Scientist: How does a minibinder grip a surface where tyrosine and proline rings lie among lysines and arginines? The target is a putative transcriptional regulator from Bacillota.

Target sequence: MIEDMIENADCPCHGTNLEKLIHPAILTLLMAEELHGYSIVKKLPENCMLQGRKPDPSGVYRCLKSMEQQGYVTSVWNISNPGQAKRLYRITDDGIRCLQTWINTLEDYYRSLGLFLSFAKNAVLNNTADNNKEDHPH

Starting binder: DDDEEENRRFLREFRRYRREMERRGRLTDADEAAFEYAEDAYGDGGSLRKAIRELREFPDFTEVAEYVLRQAQ

Backbone model:
Amino acid sequence: MIEDMIENADCPCHGTNLEKLIHPAILTLLMAEELHGYSIVKKLPENCMLQGRKPDPSGVYRCLKSMEQQGYVTSVWNISNPGQAKRLYRITDDGIRCLQTWINTLEDYYRSLGLFLSFAKNAVLNNTADNNKEDHPH
Amino acid sequence: DDDEEENRRFLREFRRYRREMERRGRLTDADEAAFEYAEDAYGDGGSLRKAIRELREFPDFTEVAEYVLRQAQ
Repeated sequence: MIEDMIENADCPCHGTNLEKLIHPAILTLLMAEELHGYSIVKKLPENCMLQGRKPDPSGVYRCLKSMEQQGYVTSVWNISNPGQAKRLYRITDDGIRCLQTWINTLEDYYRSLGLFLSFAKNAVLNNTADNNKEDHPH
Repeated sequence: DDDEEENRRFLREFRRYRREMERRGRLTDADEAAFEYAEDAYGDGGSLRKAIRELREFPDFTEVAEYVLRQAQ
């Protein structure tokens, strides 16, 4: 169990794994309303695990295409103004189920991460509760 | 007004870039995403200049963003 968590690279030192969380973040935004890609890009920094970083729009649009192909979202063209067609995305029933699975998985990871952090902190305290503050002869 | 005229100028140059890349067979998925991003920003009443400057921050969009910013001045 703990070994699986460590191997699953939710470790922050593997920045590429944060891209996996853009999928559930997009699905979460779409639970509340239909959005076009620009709106999704603008809303992600404050509503996901990007910690305020701007997402690469290329990656967001790629995720949207992939999720539409998998049936988790669908899109329609909104032609409110001639020459200004917007592609609006909405979550599907399969997408909602996918998001529910993500939530359960993330809850398990959060719990496992807490256990690992306690283990790691205790290991550091036992071995380095020493002279870091006092190791500077001048 | 001047803001709406500027947006139309930027959109026109963006559409010109898209047509030229499509004609040359060089239109990428990133170009399509950049176009949709700009069109959506325009449809929301936002500044296309600002949206295109945001795209410039990302390597996949630097060429199209710099082209449009230069041509629409």

Colleague: Rings offer surface to bury, while charged groups need partners or water. Every structure and binding change here is computed, not measured in the lab. Each binder mutant is compared with the parent sequence, meaning the best design so far.

Scientist: Are A41I, Y42T and E54D tolerated together without loss of affinity?

Colleague: No, predicted affinity falls. In the parent sequence, A41 rests against target Y38, Y42 grazes target Q84, and E54 forms a salt bridge with target K42. The mutant cannot be placed reliably, so no single swap takes the blame.

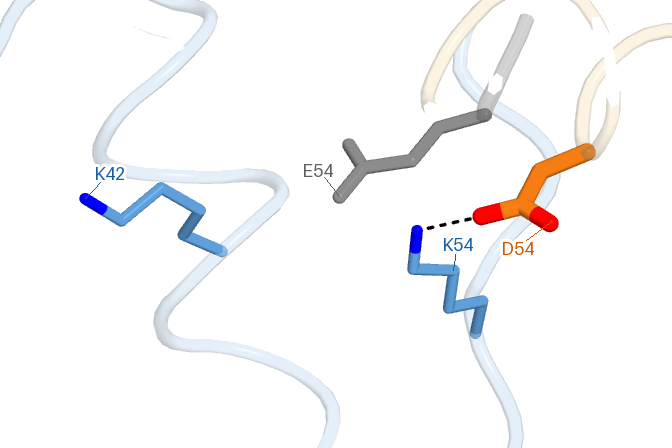
E54D beside target K42 and K54, with the old side chain gray, the new one orange and target residues blue. In every panel, a dashed line is a polar contact in that particular model; only those that persist from model to model count as bonds in the text.

Scientist: Would I regret ordering E36D, G43V, D44E and F61G?

Colleague: No, predicted binding improves, and this becomes the parent sequence. V43 lies against target Q84 and K86. E44 keeps the hydrogen bond to target H36 and the bridge to K86, adding packing against target Y38 and K86. That may outweigh D36 losing the bridge to target R87 and G61 leaving target P57 and S58.

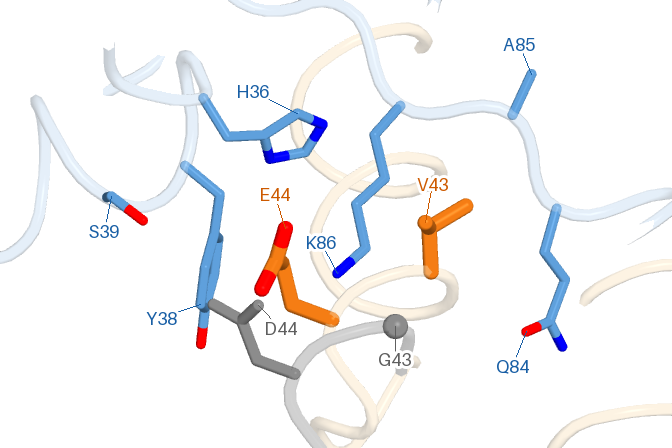
D44E and G43V near target H36, Y38, Q84 and K86.

Scientist: Does a mutant with Y17L, D36E and G46V lose or gain affinity?

Colleague: It gains predicted affinity, and all three swaps carry forward. The longer E36 again reaches target R87, V46 meets target Y38, and position 17 stays off the interface. Either added contact could help.

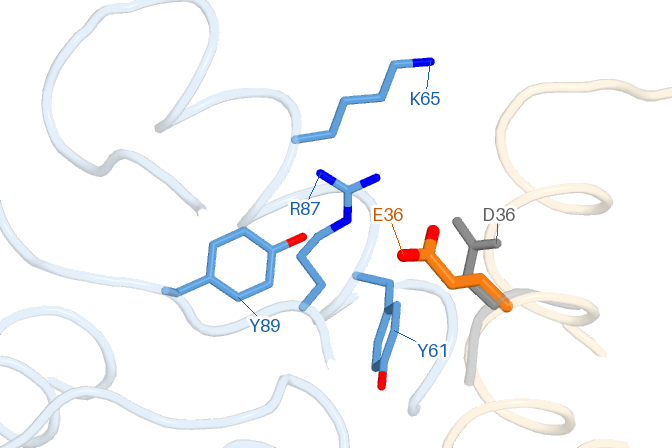
D36E near target Y61, K65 and R87.

Scientist: Is L55V tolerated?

Colleague: No, predicted affinity drops sharply. Leucine sits against target P57, which the shorter valine apparently cannot reach. Hydrogen bonds from binder D40 to target H36 and binder D60 to target D56 also disappear.

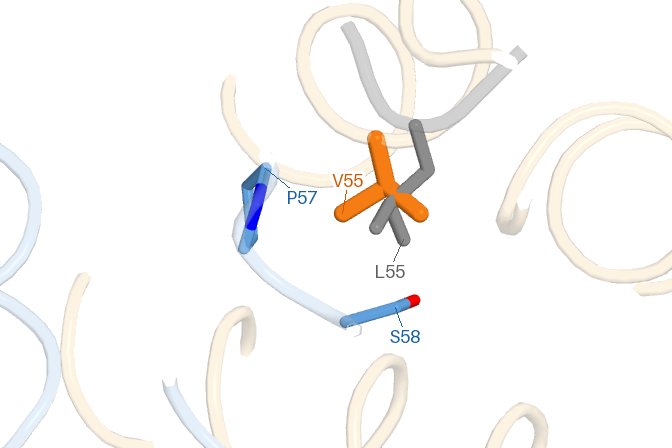
L55V beside target P57 and S58.

Scientist: Would I regret combining A30Y, A33L, Y37L and V43R?

Colleague: Probably; modelled binding is much worse, with no dependable placement. Binder Y37 normally nestles among target Y38, V41, P57 and Y61 and hydrogen-bonds to target K42. Losing that ring may hurt, as may enlarging two alanines near target S58 or putting arginine beside target K86.

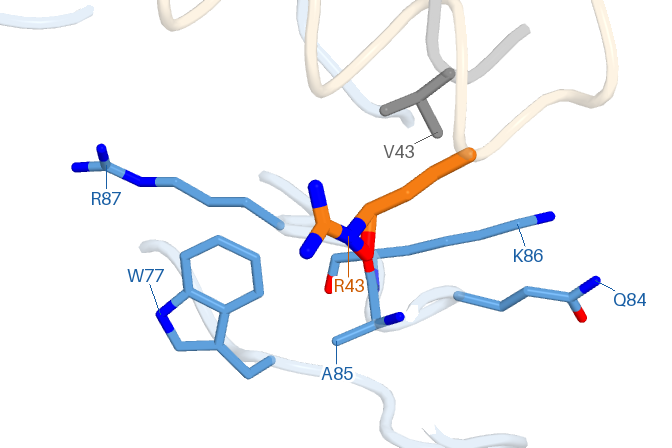
V43R near target Q84, K86 and R87.

Scientist: Does I52F lose or gain affinity?

Colleague: It gains in the prediction and joins the parent sequence. Neither side chain holds a target contact, and binder V46 and D60 actually lose packing, so the contacts don't explain it. Phenylalanine might support the binder's third helix better.

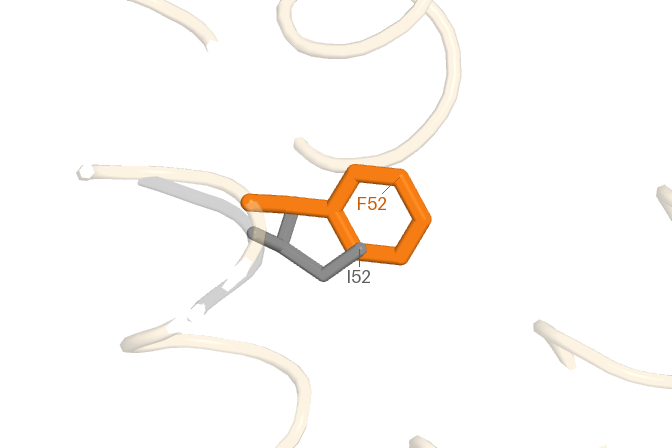
I52F, with no target residue close enough to draw.

Scientist: Can the binder take D40G without losing affinity?

Colleague: No, the predicted loss is large. Aspartate hydrogen-bonds to target H36 and Y61, whereas glycine only brushes target H36 and Y38. Binder E44 also loses its bridge to target K86. New contacts elsewhere apparently cannot replace this polar anchor, and glycine may loosen the second helix.

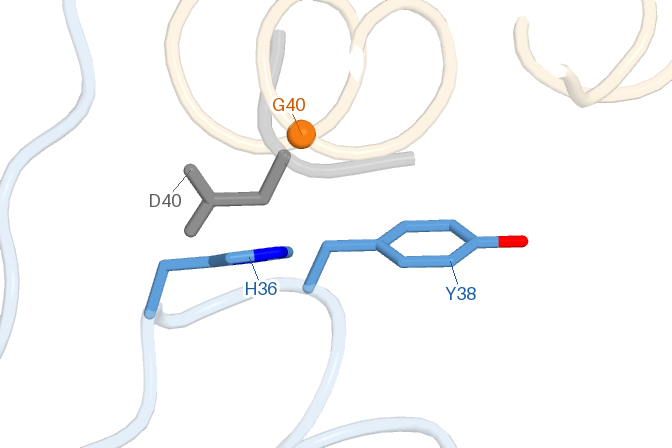
D40G near target H36 and Y38, with the old binder laid onto the new pose.

Scientist: Is F10I with D29R and L55V an order I'd regret?

Colleague: Probably; expected binding is far weaker. Position 10 stays off the interface, and either residue at 29 only skims target R62. Valine again loses target P57, and that swap alone already carries a heavy penalty.

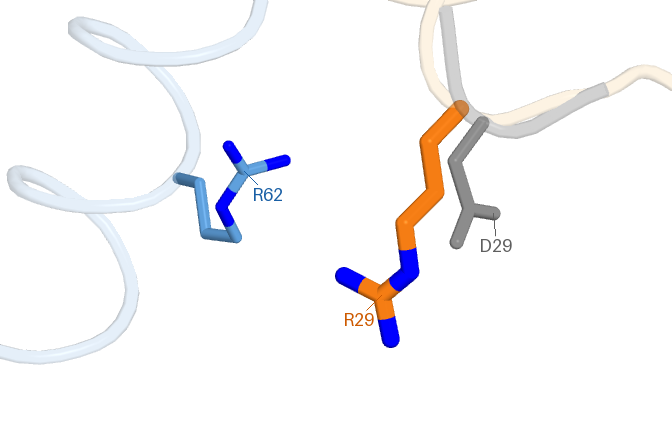
D29R near target R62, with the old binder laid onto the new pose.

Scientist: Which way does affinity move with R24E, A30T and A38F?

Colleague: Steeply down, by prediction. T30 loses alanine's backbone hydrogen bond to target S58. The binder shifts, parting its Y37 from target V41 and K42. Positions 24 and 38 have no lasting target contact, but a bulky ring at 38 could disturb the second helix from within.

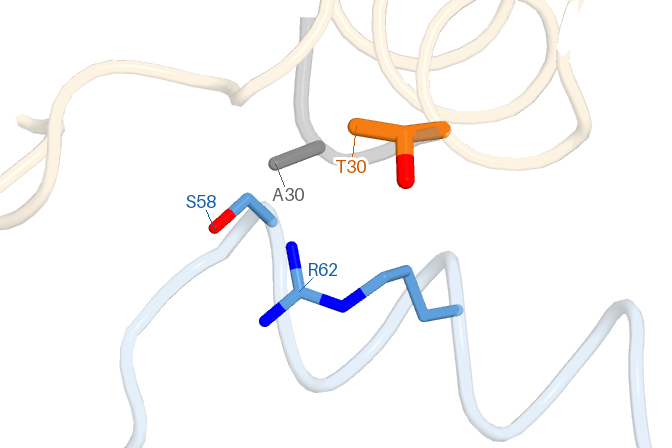
A30T near target S58 and R62.

Scientist: Are Y37V, D40T and E54L tolerated?

Colleague: No, computed affinity falls greatly, and no convincing complex emerges. The swaps remove the central ring, the carboxylate bonding to target H36 and Y61, and the charge paired with target K42. Their separate costs are unknown.

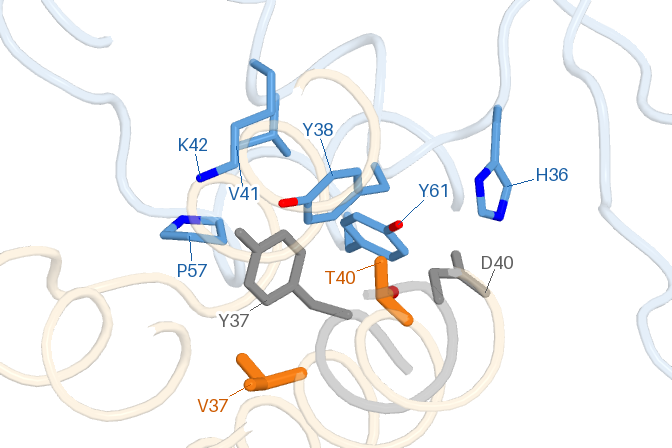
Y37V and D40T laid onto the earlier pose, near target H36, Y38, P57 and Y61.

Scientist: Would I regret L55V alone, now that F52 is present?

Colleague: Probably; predicted binding is again much worse. Valine gives up target P57 and merely grazes S58. With no contacts lost elsewhere, the case for leucine's reach grows stronger.

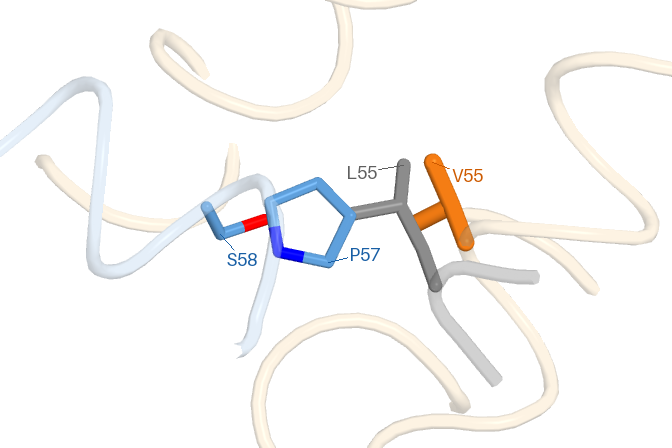
L55V near target P57 and S58.

Scientist: Do R24E, A30T and A72V lose or gain affinity?

Colleague: They gain predicted affinity and enter the parent sequence. T30 trades the backbone bond to target S58 for a hydrogen bond to target R62, while E24 and V72 stay off the interface. Since R24E and A30T also appear alongside A38F, that phenylalanine looks responsible for the earlier loss.

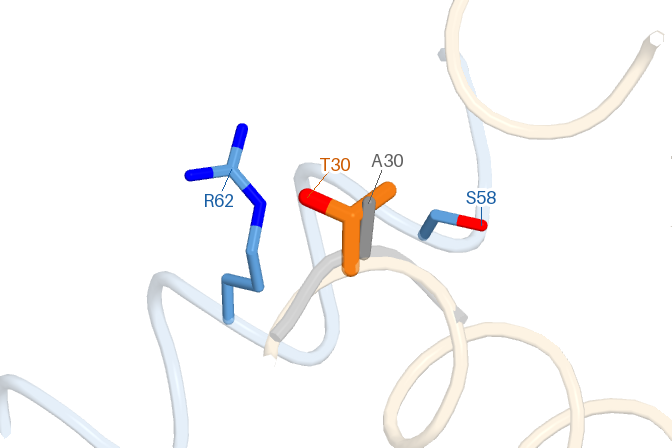
A30T beside target S58 and R62.

Scientist: Does affinity survive A33R, E36L and L55Q?

Colleague: No, it is predicted to plunge, and the binder's placement becomes uncertain. Arginine may crowd the spot where A33 meets target S58 and Y61. Leucine cannot form the bridge to target R87, and glutamine offers target P57 a polar partner in place of a greasy one.

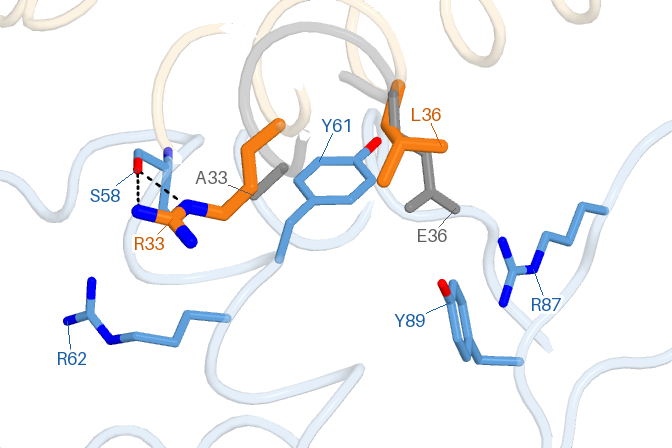
A33R and E36L near target S58, Y61, R62 and R87.

Scientist: Would I regret ordering V43R, F58E and P59D?

Colleague: Probably; modelled binding suffers badly. Binder F58 covers the target stretch from K54 to P57. Glutamate covers less and, despite hydrogen bonds to target S58, joins D59 in placing negative charge near target D56. R43 also loses valine's packing against target Q84 and K86.

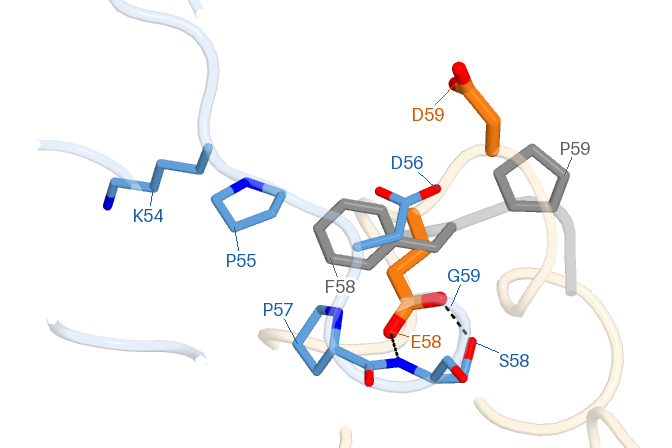
F58E and P59D beside target K54 through G59.

Scientist: Does D40Q raise or lower affinity?

Colleague: It lowers predicted affinity greatly. Glutamine loses the hydrogen bonds to target H36 and Y61 and makes only glancing contacts. Together with the glycine result, this suggests the site needs aspartate's length, its charge or both.

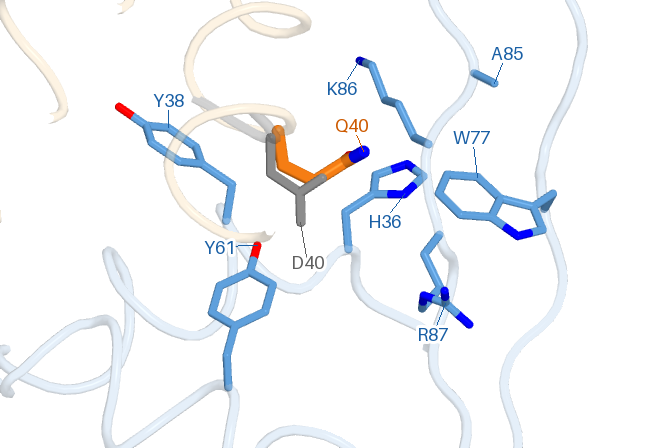
D40Q near target H36, Y38, Y61 and R87.

Scientist: Are Y37I, D40M and P59Y tolerated?

Colleague: No, expected affinity is far lower, with no trustworthy arrangement to inspect. Binder P59 only skims target D56, so I suspect the loss of Y37 and D40, whose hydrogen bonds these hydrophobic replacements cannot reproduce.

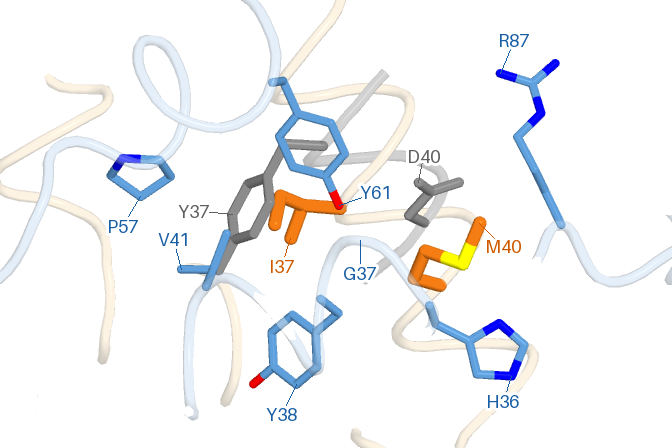
D40M and Y37I near target H36, Y38, V41, P57 and Y61.

Scientist: Would D29E, L55I and F58R be a regrettable order?

Colleague: Probably; predicted binding weakens severely. E29 gains packing against target R62, but I55 and R58 both lose target P57. Uncovering that proline is a plausible cause, and isoleucine's different branching may make it a poor substitute for leucine.

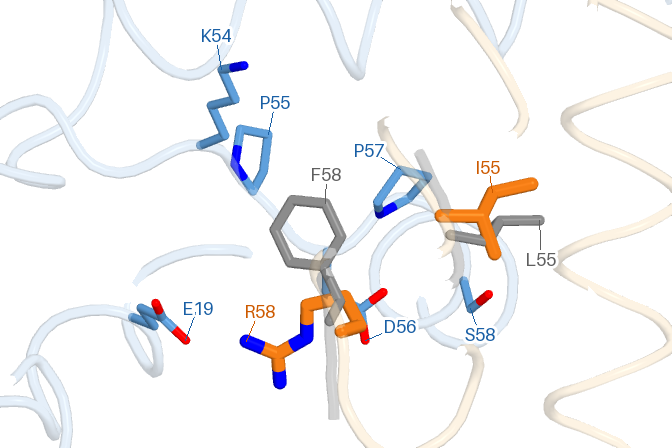
F58R and L55I beside target K54 through S58.

Scientist: Do M21L, F58R and D60E lose or gain affinity?

Colleague: They lose predicted affinity. R58 hydrogen-bonds to the backbone of target K54 but covers less of that loop than phenylalanine. E60 loses the bridge to target R62 and the backbone bond to target D56, yet stays near the latter's negative charge. Either swap could matter, while position 21 lies off the interface.

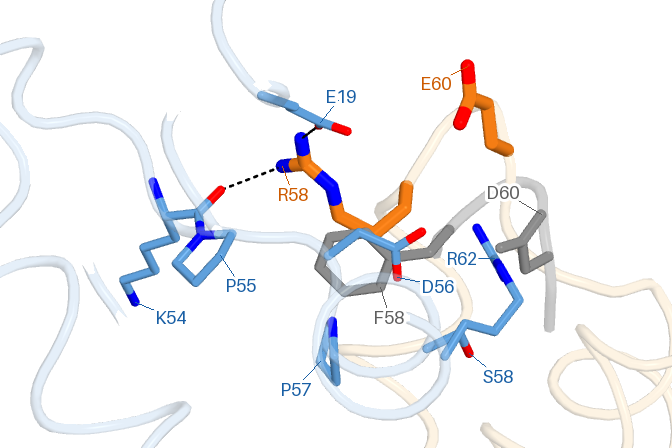
F58R and D60E near target K54, D56, P57 and R62.

Scientist: Which design is best overall?

Colleague: The parent sequence carrying Y17L, R24E, A30T, G43V, D44E, G46V, I52F, F61G and A72V. Its interface is confidently modelled, and its predicted binding is far better than the starting binder's.

Final binder: DDDEEENRRFLREFRRLRREMEREGRLTDTDEAAFEYAEDAYVEGVSLRKAFRELREFPDGTEVAEYVLRQVQ

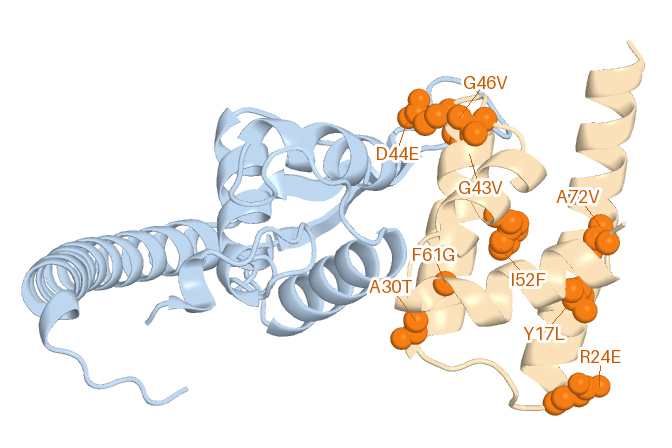
The final complex, with the target pale blue, the binder pale orange and side chains that differ from the start as orange spheres.

Scientist: What does this target want from a binder?

Colleague: The predictions favor a second helix with tyrosine at 37 among the target's rings and aspartate at 40 bonding to target H36 and Y61. Binder L55 and F58 supply hydrophobic cover for target P57. Single swaps support D40, L55 and the noncontacting F52; the other preferences are inferred from combinations.

Around that center, they favor small residues at 33 and 41, valine at 43, and acids at 32, 36, 44, 54 and 60, paired respectively with target K65, R87, K86, K42 and R62. They argue against replacing D40, shortening L55, removing the ring at 37, putting charge at 58 or adding bulk at 38.